# Reshaping a minibinder against a barstar-domain protein

The target is a barstar (barnase inhibitor) domain-containing protein from Actinomycetes: MIRFFDRQFAEEYETYLAVEMRGDGLHARFDDLTLSVWDDETLADFLDGLVADFRGWTGQRTWRINHLTLNAAFQSGGHVSLGWTLQRWLTRADSWQATLTTWIEAGEELAALASDVRAFVTHS

The starting design is a 94-residue minibinder: GLLEEVRRNGERIKRKIERYRAEGRLTDDAAEFYLAKADNLVRIAEEVPRAVREALRPEGREVRDAVTARLHKGLLNALERLEREVEAMAREAQ

Modelled complex:
Amino acid sequence: MIRFFDRQFAEEYETYLAVEMRGDGLHARFDDLTLSVWDDETLADFLDGLVADFRGWTGQRTWRINHLTLNAAFQSGGHVSLGWTLQRWLTRADSWQATLTTWIEAGEELAALASDVRAFVTHS
Amino acid sequence: GLLEEVRRNGERIKRKIERYRAEGRLTDDAAEFYLAKADNLVRIAEEVPRAVREALRPEGREVRDAVTARLHKGLLNALERLEREVEAMAREAQ
Repeated sequence: MIRFFDRQFAEEYETYLAVEMRGDGLHARFDDLTLSVWDDETLADFLDGLVADFRGWTGQRTWRINHLTLNAAFQSGGHVSLGWTLQRWLTRADSWQATLTTWIEAGEELAALASDVRAFVTHS
Repeated sequence: GLLEEVRRNGERIKRKIERYRAEGRLTDDAAEFYLAKADNLVRIAEEVPRAVREALRPEGREVRDAVTARLHKGLLNALERLEREVEAMAREAQ
């Protein structure tokens, strides 16, 4: 499970939030993510792009900000594997990182996730 | 004006990033990531006047200028935040 929470609007063009990963034997949390409207591609737009390609794609598609990376691969049987990587420092080999893979149907389930993320990051 | 201030700060921050890379305080991957973010903020700032003119065509010049200034200020703040993040990372590298 991955969860976004504690959304705050400290700046007009930036949203602050926390992220939590919970899996069997894994618990990781980072409180200081920043999502900016100035980023080349927002998480919401990335997910909408995956939804649009519901027929599939080859290889991995990657969305990345400081501290959080999402890798998406289309799988046989109409599923998408979402690899979420959380790390303290993007750039240090001696920093911790945690990866959680979620498995989601490419159609309705992925569309629901994309919609939920967009709703969370675009308003109060 | 504010656009030139964004350009100047963008260049200053990029020089700082390159200095930290040369000093071994940033990896090549980190430096490239932050250089790209700085370039993107400047590119957006350069596009703002045209985008505002087109989006707010029926509004008066005074309104368009105010919106442009507000957006440029937001971009300047984003550059300053980027700089603080890079400095914090360089400090953690000791």

The site combines target strands, which carry Glu11, Glu14 and Ile65, with loops that present Glu12 and Tyr13, Trp38 to Asp40, Asn66, and Arg88 to Arg92. The binder meets it with helices 2 and 3. Its Leu41, Ile44 and Leu75 gather around target Trp38, while its Lys37, Arg70 and Arg81 pair with target Asp39, Glu12 and Glu14, respectively.

All structures and effects on binding described here are computed, not measured. Each trial modifies the parent sequence, meaning the best design up to that point.

## Trial 1: D29G+F33D+L71K+E92K

D29G+F33D+L71K+E92K is predicted to weaken affinity greatly. In the parent sequence, Asp29 pairs with target Arg64, and Phe33 lies against target Arg64, Ile65, Asn66 and Leu90. Binder Leu71 and Glu92 rest on target Tyr13 and Trp89. The variant cannot be placed reliably, so its contacts are unknown. Putting charges at two hydrophobic contacts is plausibly costly, but no single substitution can be blamed. The starting design stays.

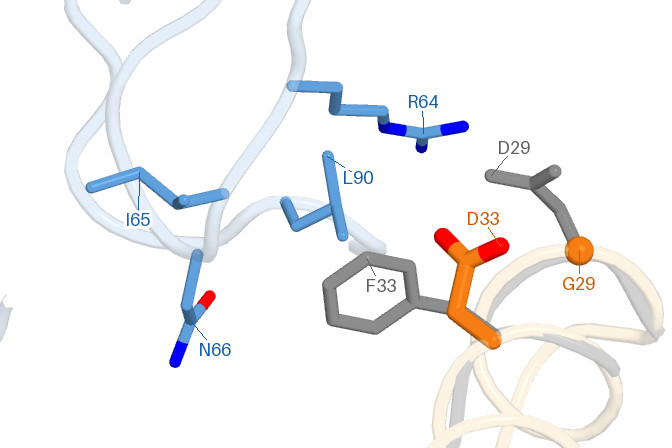
F33D and D29G laid onto the earlier design's pose, with old side chains gray, new ones orange, and target Arg64, Ile65, Asn66 and Leu90 blue. Only one of the repeated predictions is pictured each time, with dashes for its possible hydrogen bonds; the description keeps to bonds found in a majority of the models.

## Trial 2: N77F

In the N77F variant, predicted recognition of the target is better. Asn77, on binder helix 3, has no stable partner, whereas the phenyl ring lies against target Glu11 and Glu14. Binder Arg81 also gains contact with target Thr34. Glutamate has nonpolar methylenes behind its charged tip, and covering them probably adds useful interface. N77F is carried forward.

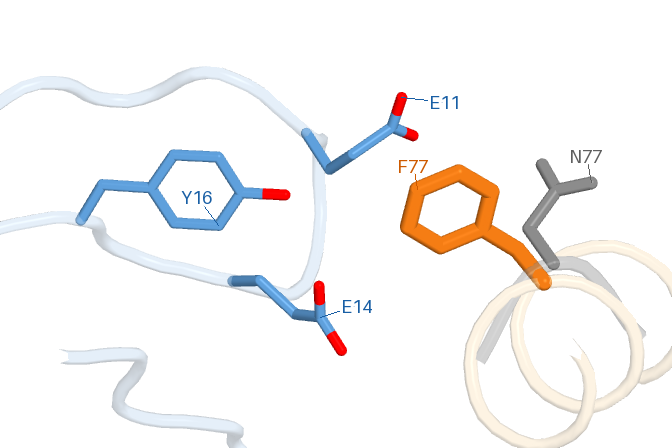
N77F with target Glu11, Glu14 and Tyr16.

## Trial 3: G74M

The G74M variant looks, in the model, like a much worse binder than the parent sequence. Gly74 on binder helix 3 only grazes target Tyr13 and Trp38, and with methionine there is no dependable docking. The absence of a side chain may be what lets the helix approach these rings. Glycine is kept.

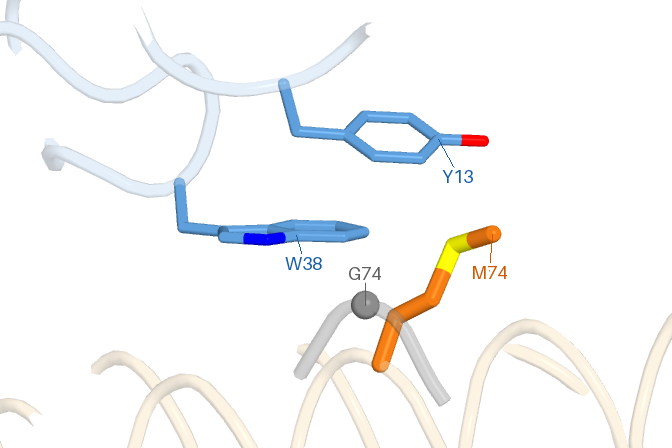
G74M with target Tyr13 and Trp38.

## Trial 4: R70M

The modeled complex suggests that R70M loosens binding. Arg70 on binder helix 3 forms a salt bridge with target Glu12. Methionine is also long and flexible but has no charge, so loss of that pairing is the likely cause, although the variant's placement is too uncertain to inspect. Arginine stays.

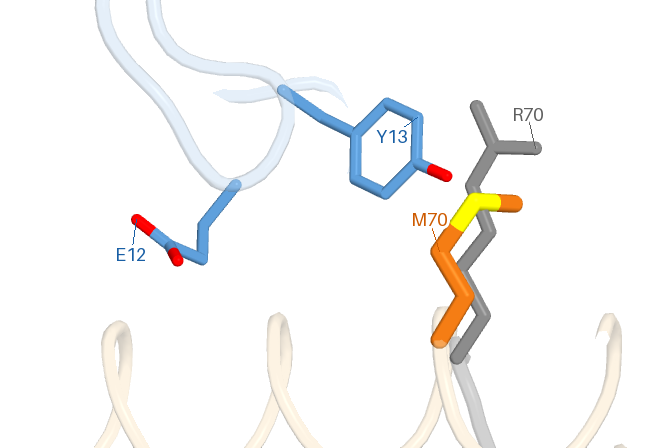
R70M with target Glu12 and Tyr13.

## Trial 5: L41Y+G74Y+E92D+A93D

The binder with L41Y+G74Y+E92D+A93D is expected to bind far less avidly and is set aside. In the parent sequence, Leu41 contacts target Trp38. At the binder's C-terminus, Glu92 touches target Trp89 and makes a backbone hydrogen bond to target Arg92, which binder Ala93 just brushes. No convincing complex emerges for the variant. Crowding at binder position 74 would agree with trial 3, but the other substitutions may contribute.

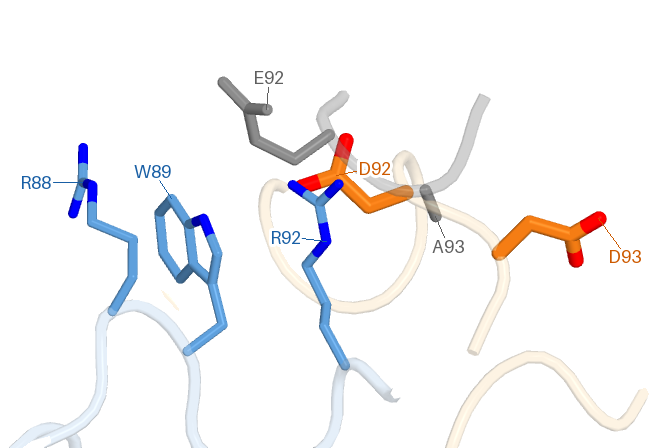
E92D and A93D with target Arg88, Trp89 and Arg92.

## Trial 6: M89E

M89E, placed in the parent sequence, shifts predicted binding very favorably. Met89, late in binder helix 3, lies against target Trp89, Leu90 and Thr91. Glutamate preserves that packing and adds hydrogen bonds to the backbone of target Leu90 and Thr91. A carboxylate is a good acceptor for a loop's exposed amides, which probably explains the gain. Nearby, binder Ala88 gains a backbone hydrogen bond to target Arg92, while binder Glu92 loses its packing against target Trp89. M89E is carried forward.

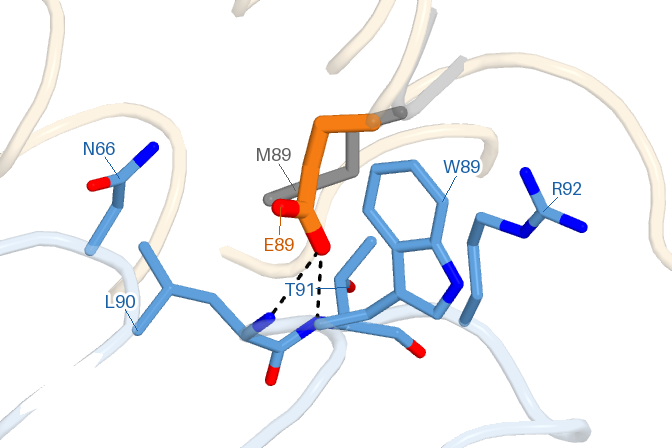
M89E with target Asn66 and Trp89 to Arg92.

## Trial 7: D29W+Y34I+L75V+E89W

D29W+Y34I+L75V+E89W sharply weakens computed affinity. Binder residue 29 trades its salt bridge with target Arg64 for contact with target Leu90, which binder residue 34 gives up. Binder Val75 still reaches target Trp38. The new tryptophan at binder position 89 touches only target Trp89, and the hydrogen bonds to the loop disappear. Binder Thr27, Ala30 and Asn40 lose packing too. The damage may well be shared, and none of these substitutions is kept.

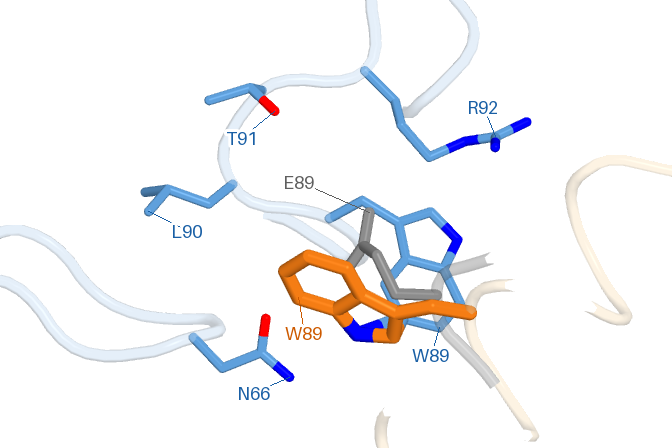
E89W with target Asn66 and Trp89 to Arg92.

## Trial 8: F33M+L41I+R43Q+R70M

In the F33M+L41I+R43Q+R70M variant, modeled recognition is much poorer. Binder Arg43 and Arg70 lose the charges that pair with target Asp40 and Glu12, and the hydrophobic side chains facing target Ile65 and Trp38 change shape. The variant has no trustworthy orientation. R70M is already unfavorable alone, but the other effects cannot be separated. The parent sequence stands.

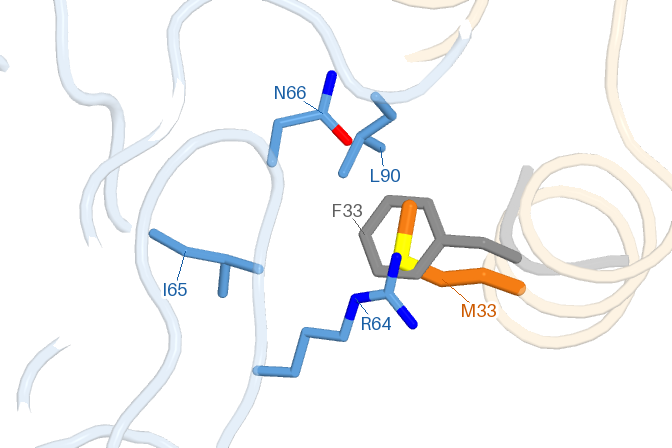
F33M with target Arg64, Ile65, Asn66 and Leu90.

## Trial 9: E89R

By prediction, the E89R variant looks like a far worse binder. Arginine still touches target Trp89 but loses the packing and hydrogen bonds with target Leu90 and Thr91. Binder Ala30, Tyr34 and Ala88 also lose packing against that loop. Arginine's side chain is a hydrogen-bond donor, so this supports the idea that the loop prefers an acceptor. Glutamate remains.

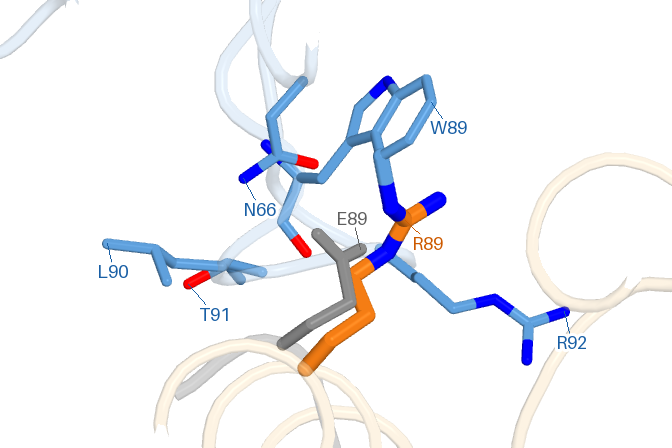
E89R with target Asn66 and Trp89 to Arg92.

## Trial 10: A88E

The modeled complex suggests that A88E leaves binding essentially unchanged. Either residue at this helix 3 position leans on target Trp89 and makes a backbone hydrogen bond to target Arg92. The added carboxylate finds no evident partner, and the substitution is not adopted here.

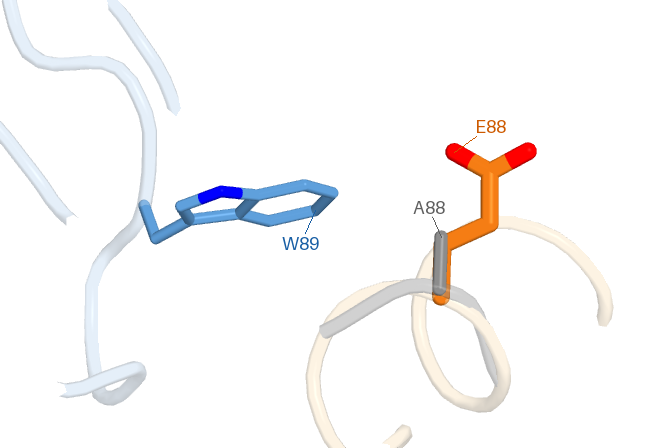
A88E with target Trp89.

## Trial 11: D29E+L71F+A78E+R81A

The binder with D29E+L71F+A78E+R81A is expected to bind much less avidly. In the parent sequence, Ala78 skims target Glu14 and Trp38, and Arg81 pairs with that same glutamate. Adding an acid while removing a base could create repulsion there. The binder's contacts through Asp29 with target Arg64, and through Leu71 with target Tyr13 and Trp38, may also suffer. Without a reliable complex, these remain guesses. The variant is dropped.

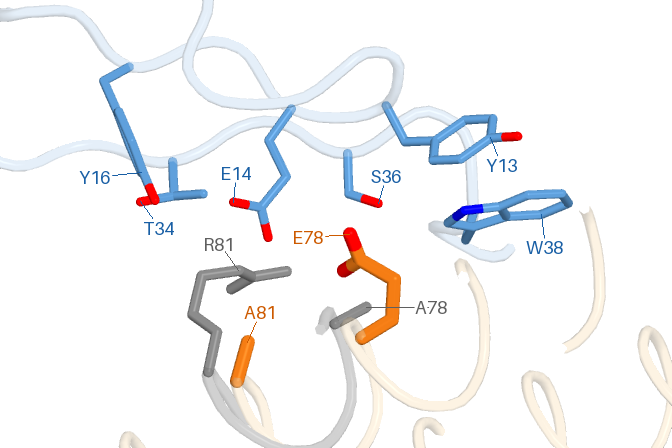
A78E and R81A with target Tyr13, Glu14, Tyr16, Thr34, Ser36 and Trp38.

## Trial 12: H72Y

H72Y, placed in the parent sequence, leaves predicted binding about where it was. Although this position is on binder helix 3, neither ring engages the target consistently, which fits the neutral result. Histidine stays in the parent sequence.

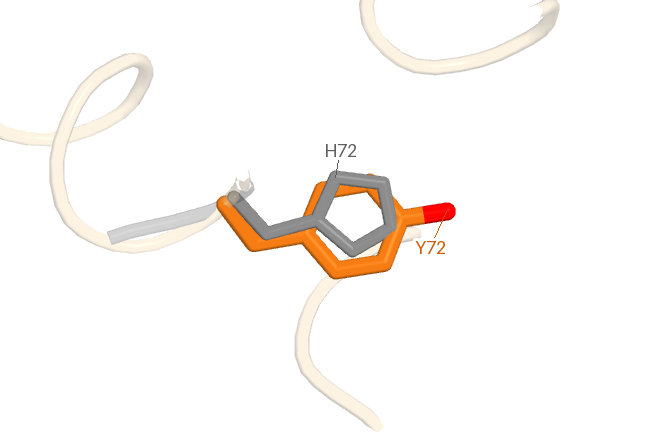
H72Y, with no target residue close enough to be drawn.

## Trial 13: F33Y+R43K+H72Y+A88E

F33Y+R43K+H72Y+A88E improves predicted affinity. Tyr33 on binder helix 2 keeps contact with target Asn66 and Leu90, leaves target Arg64 and Ile65, and hydrogen-bonds to the backbone of target Asn66. Binder Glu88 now forms a salt bridge with target Arg88 and no longer bonds to target Arg92. Binder Lys43 loses the arginine's pairing with target Asp40, and binder Tyr72 remains unengaged.

Elsewhere, binder Asp29 and Ala30 move from target Arg64 and Leu90 to target Thr91, and binder Phe77 reaches target Ala10. Since H72Y and A88E are neutral alone, the new hydroxyl at position 33 is a tempting explanation, but neither F33Y nor R43K is isolated and the substitutions may cooperate. All four are carried forward.

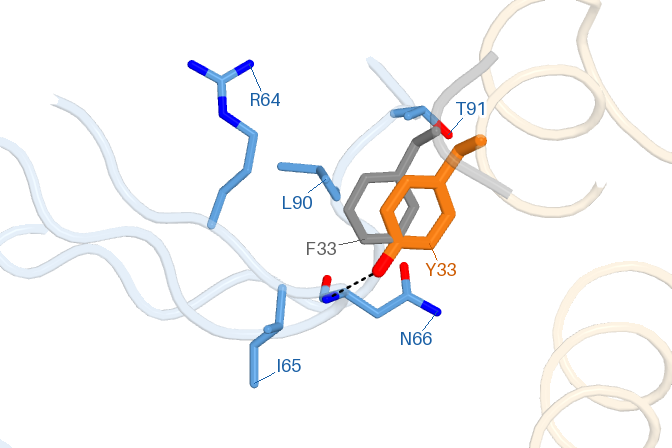
F33Y with target Arg64, Ile65, Asn66, Leu90 and Thr91.

## Trial 14: K37H+L71Y+R81Q+E92L

In the K37H+L71Y+R81Q+E92L variant, computed recognition is far poorer. In the parent sequence, Lys37, Arg81 and Glu92 form salt bridges with target Asp39, Glu14 and Arg88, and Leu71 sits against target Tyr13 and Trp38. The variant settles into no clear binding mode. Lost charge pairing is a plausible cause, perhaps compounded by the bulkier tyrosine. The set is discarded.

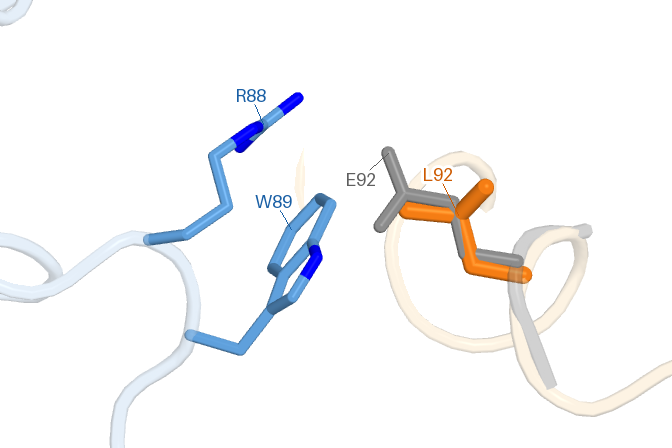
E92L with target Arg88 and Trp89.

## Trial 15: D29E+Y33L+Y34M+F77R

The D29E+Y33L+Y34M+F77R variant looks like a much worse binder in the model. Replacing both tyrosines removes their hydrogen bonds to target Asn66, and binder Lys37 loses its salt bridge with target Asp39. Binder Glu29 and Arg77 do gain salt bridges with target Arg64 and Glu11, the latter at the expense of the phenyl ring's packing. These new pairs apparently cannot offset the losses, and the parent sequence is retained.

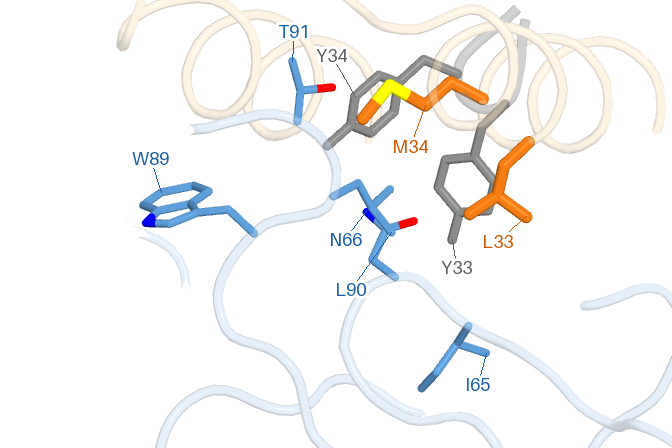
Y33L and Y34M with target Ile65, Asn66, Trp89, Leu90 and Thr91.

## Trial 16: L75F

The modeled complex suggests that L75F loosens binding greatly. Both leucine and phenylalanine at this helix 3 position contact target Trp38, so the contacts alone do not explain the result. The larger, rigid ring may simply fit less well. Leucine is kept.

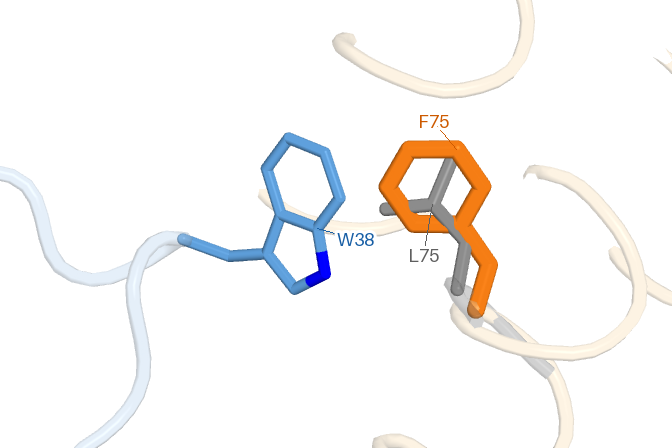
L75F with target Trp38.

## Trial 17: L75R

The binder with L75R is predicted to bind far less avidly. Arginine still lies against target Trp38, and binder Glu85 even gains a hydrogen bond to target Asn66, so again no lost contact accounts for the drop. A long, charged side chain is probably hard to accommodate in this hydrophobic cluster. Leucine stays.

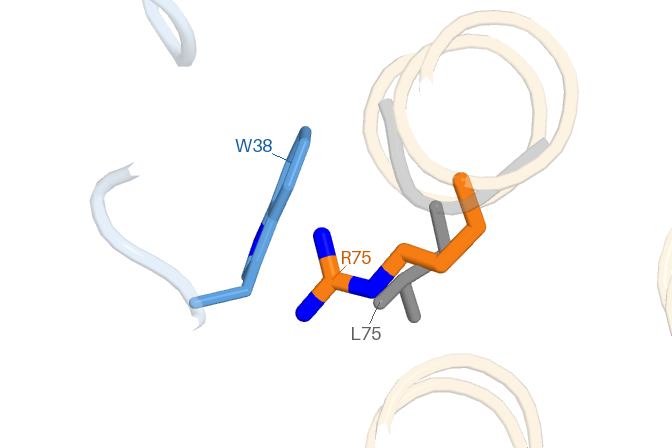
L75R with target Trp38.

## Trial 18: Y33T

Y33T, placed in the parent sequence, shifts computed binding very unfavorably. Threonine still touches target Leu90 but loses both packing and the backbone hydrogen bond at target Asn66, presumably because it is too short. Binder Lys37 also loses its pairing with target Asp39, and a new hydrogen bond from binder Thr27 to target Thr91 does not appear to compensate. Tyrosine remains.

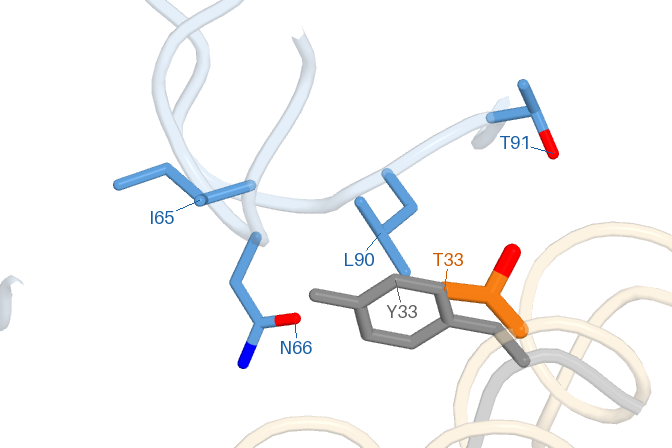
Y33T with target Ile65, Asn66, Leu90 and Thr91.

## Trial 19: F77I

F77I leaves predicted affinity about as it is. Isoleucine contacts only target Glu11, whereas phenylalanine also covers target Ala10 and Glu14. Together with trial 2, this suggests that a sizable hydrophobic side chain suffices here, aromatic or not. The parent sequence keeps Phe77.

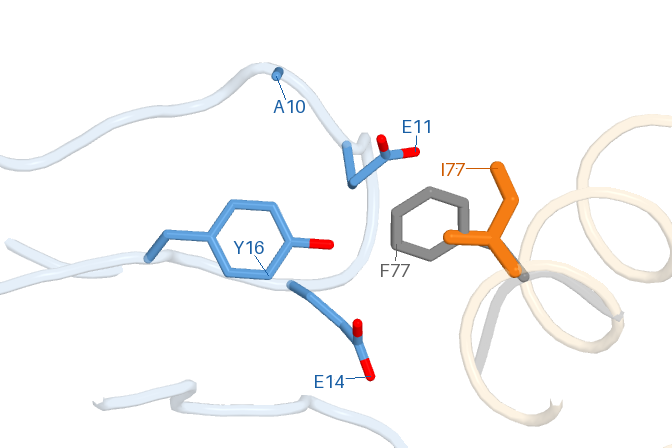
F77I with target Ala10, Glu11, Glu14 and Tyr16.

## The final design

The best design is that of trial 13, which carries F33Y+R43K+H72Y+N77F+A88E+M89E and is predicted to bind far better than the starting design: GLLEEVRRNGERIKRKIERYRAEGRLTDDAAEYYLAKADNLVKIAEEVPRAVREALRPEGREVRDAVTARLYKGLLFALERLEREVEEEAREAQ

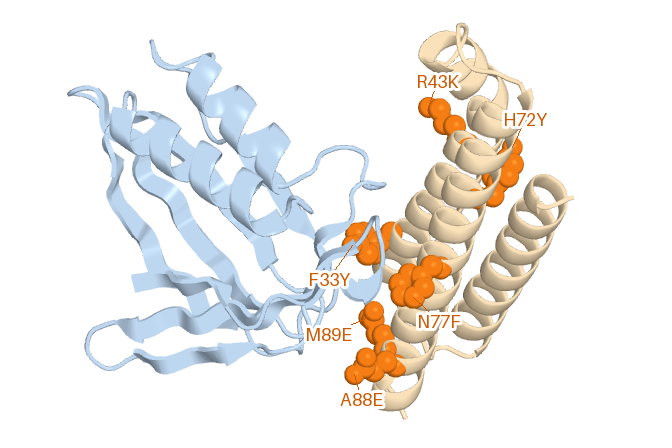
The whole final complex, with the target pale blue, the binder pale orange, and side chains that differ from the start as orange spheres.

## What this target wants from a binder

Around target Trp38 and Tyr13, the predictions favor keeping the binder's aliphatic cluster of Leu41, Ile44, Leu71 and Leu75, with glycine at position 74. The acidic residues nearby are met by binder Lys37, Arg70 and Arg81, although only Arg70 is tested alone. Binder position 77 does well with phenylalanine or isoleucine against target Glu11.

At target Asn66, the favored design offers binder Tyr33 and Tyr34, both long enough to hydrogen-bond. Along the target's Arg88 to Arg92 loop it offers glutamates, with binder Glu88 and Glu92 pairing with target Arg88. Binder Glu89 gives the largest predicted gain, though its hydrogen bonds to the loop are not evident in the final complex, so that explanation remains tentative.

The predictions argue against bulk at binder position 74, phenylalanine or arginine at 75, threonine at 33, arginine at 89, and loss of the positive charge at 70.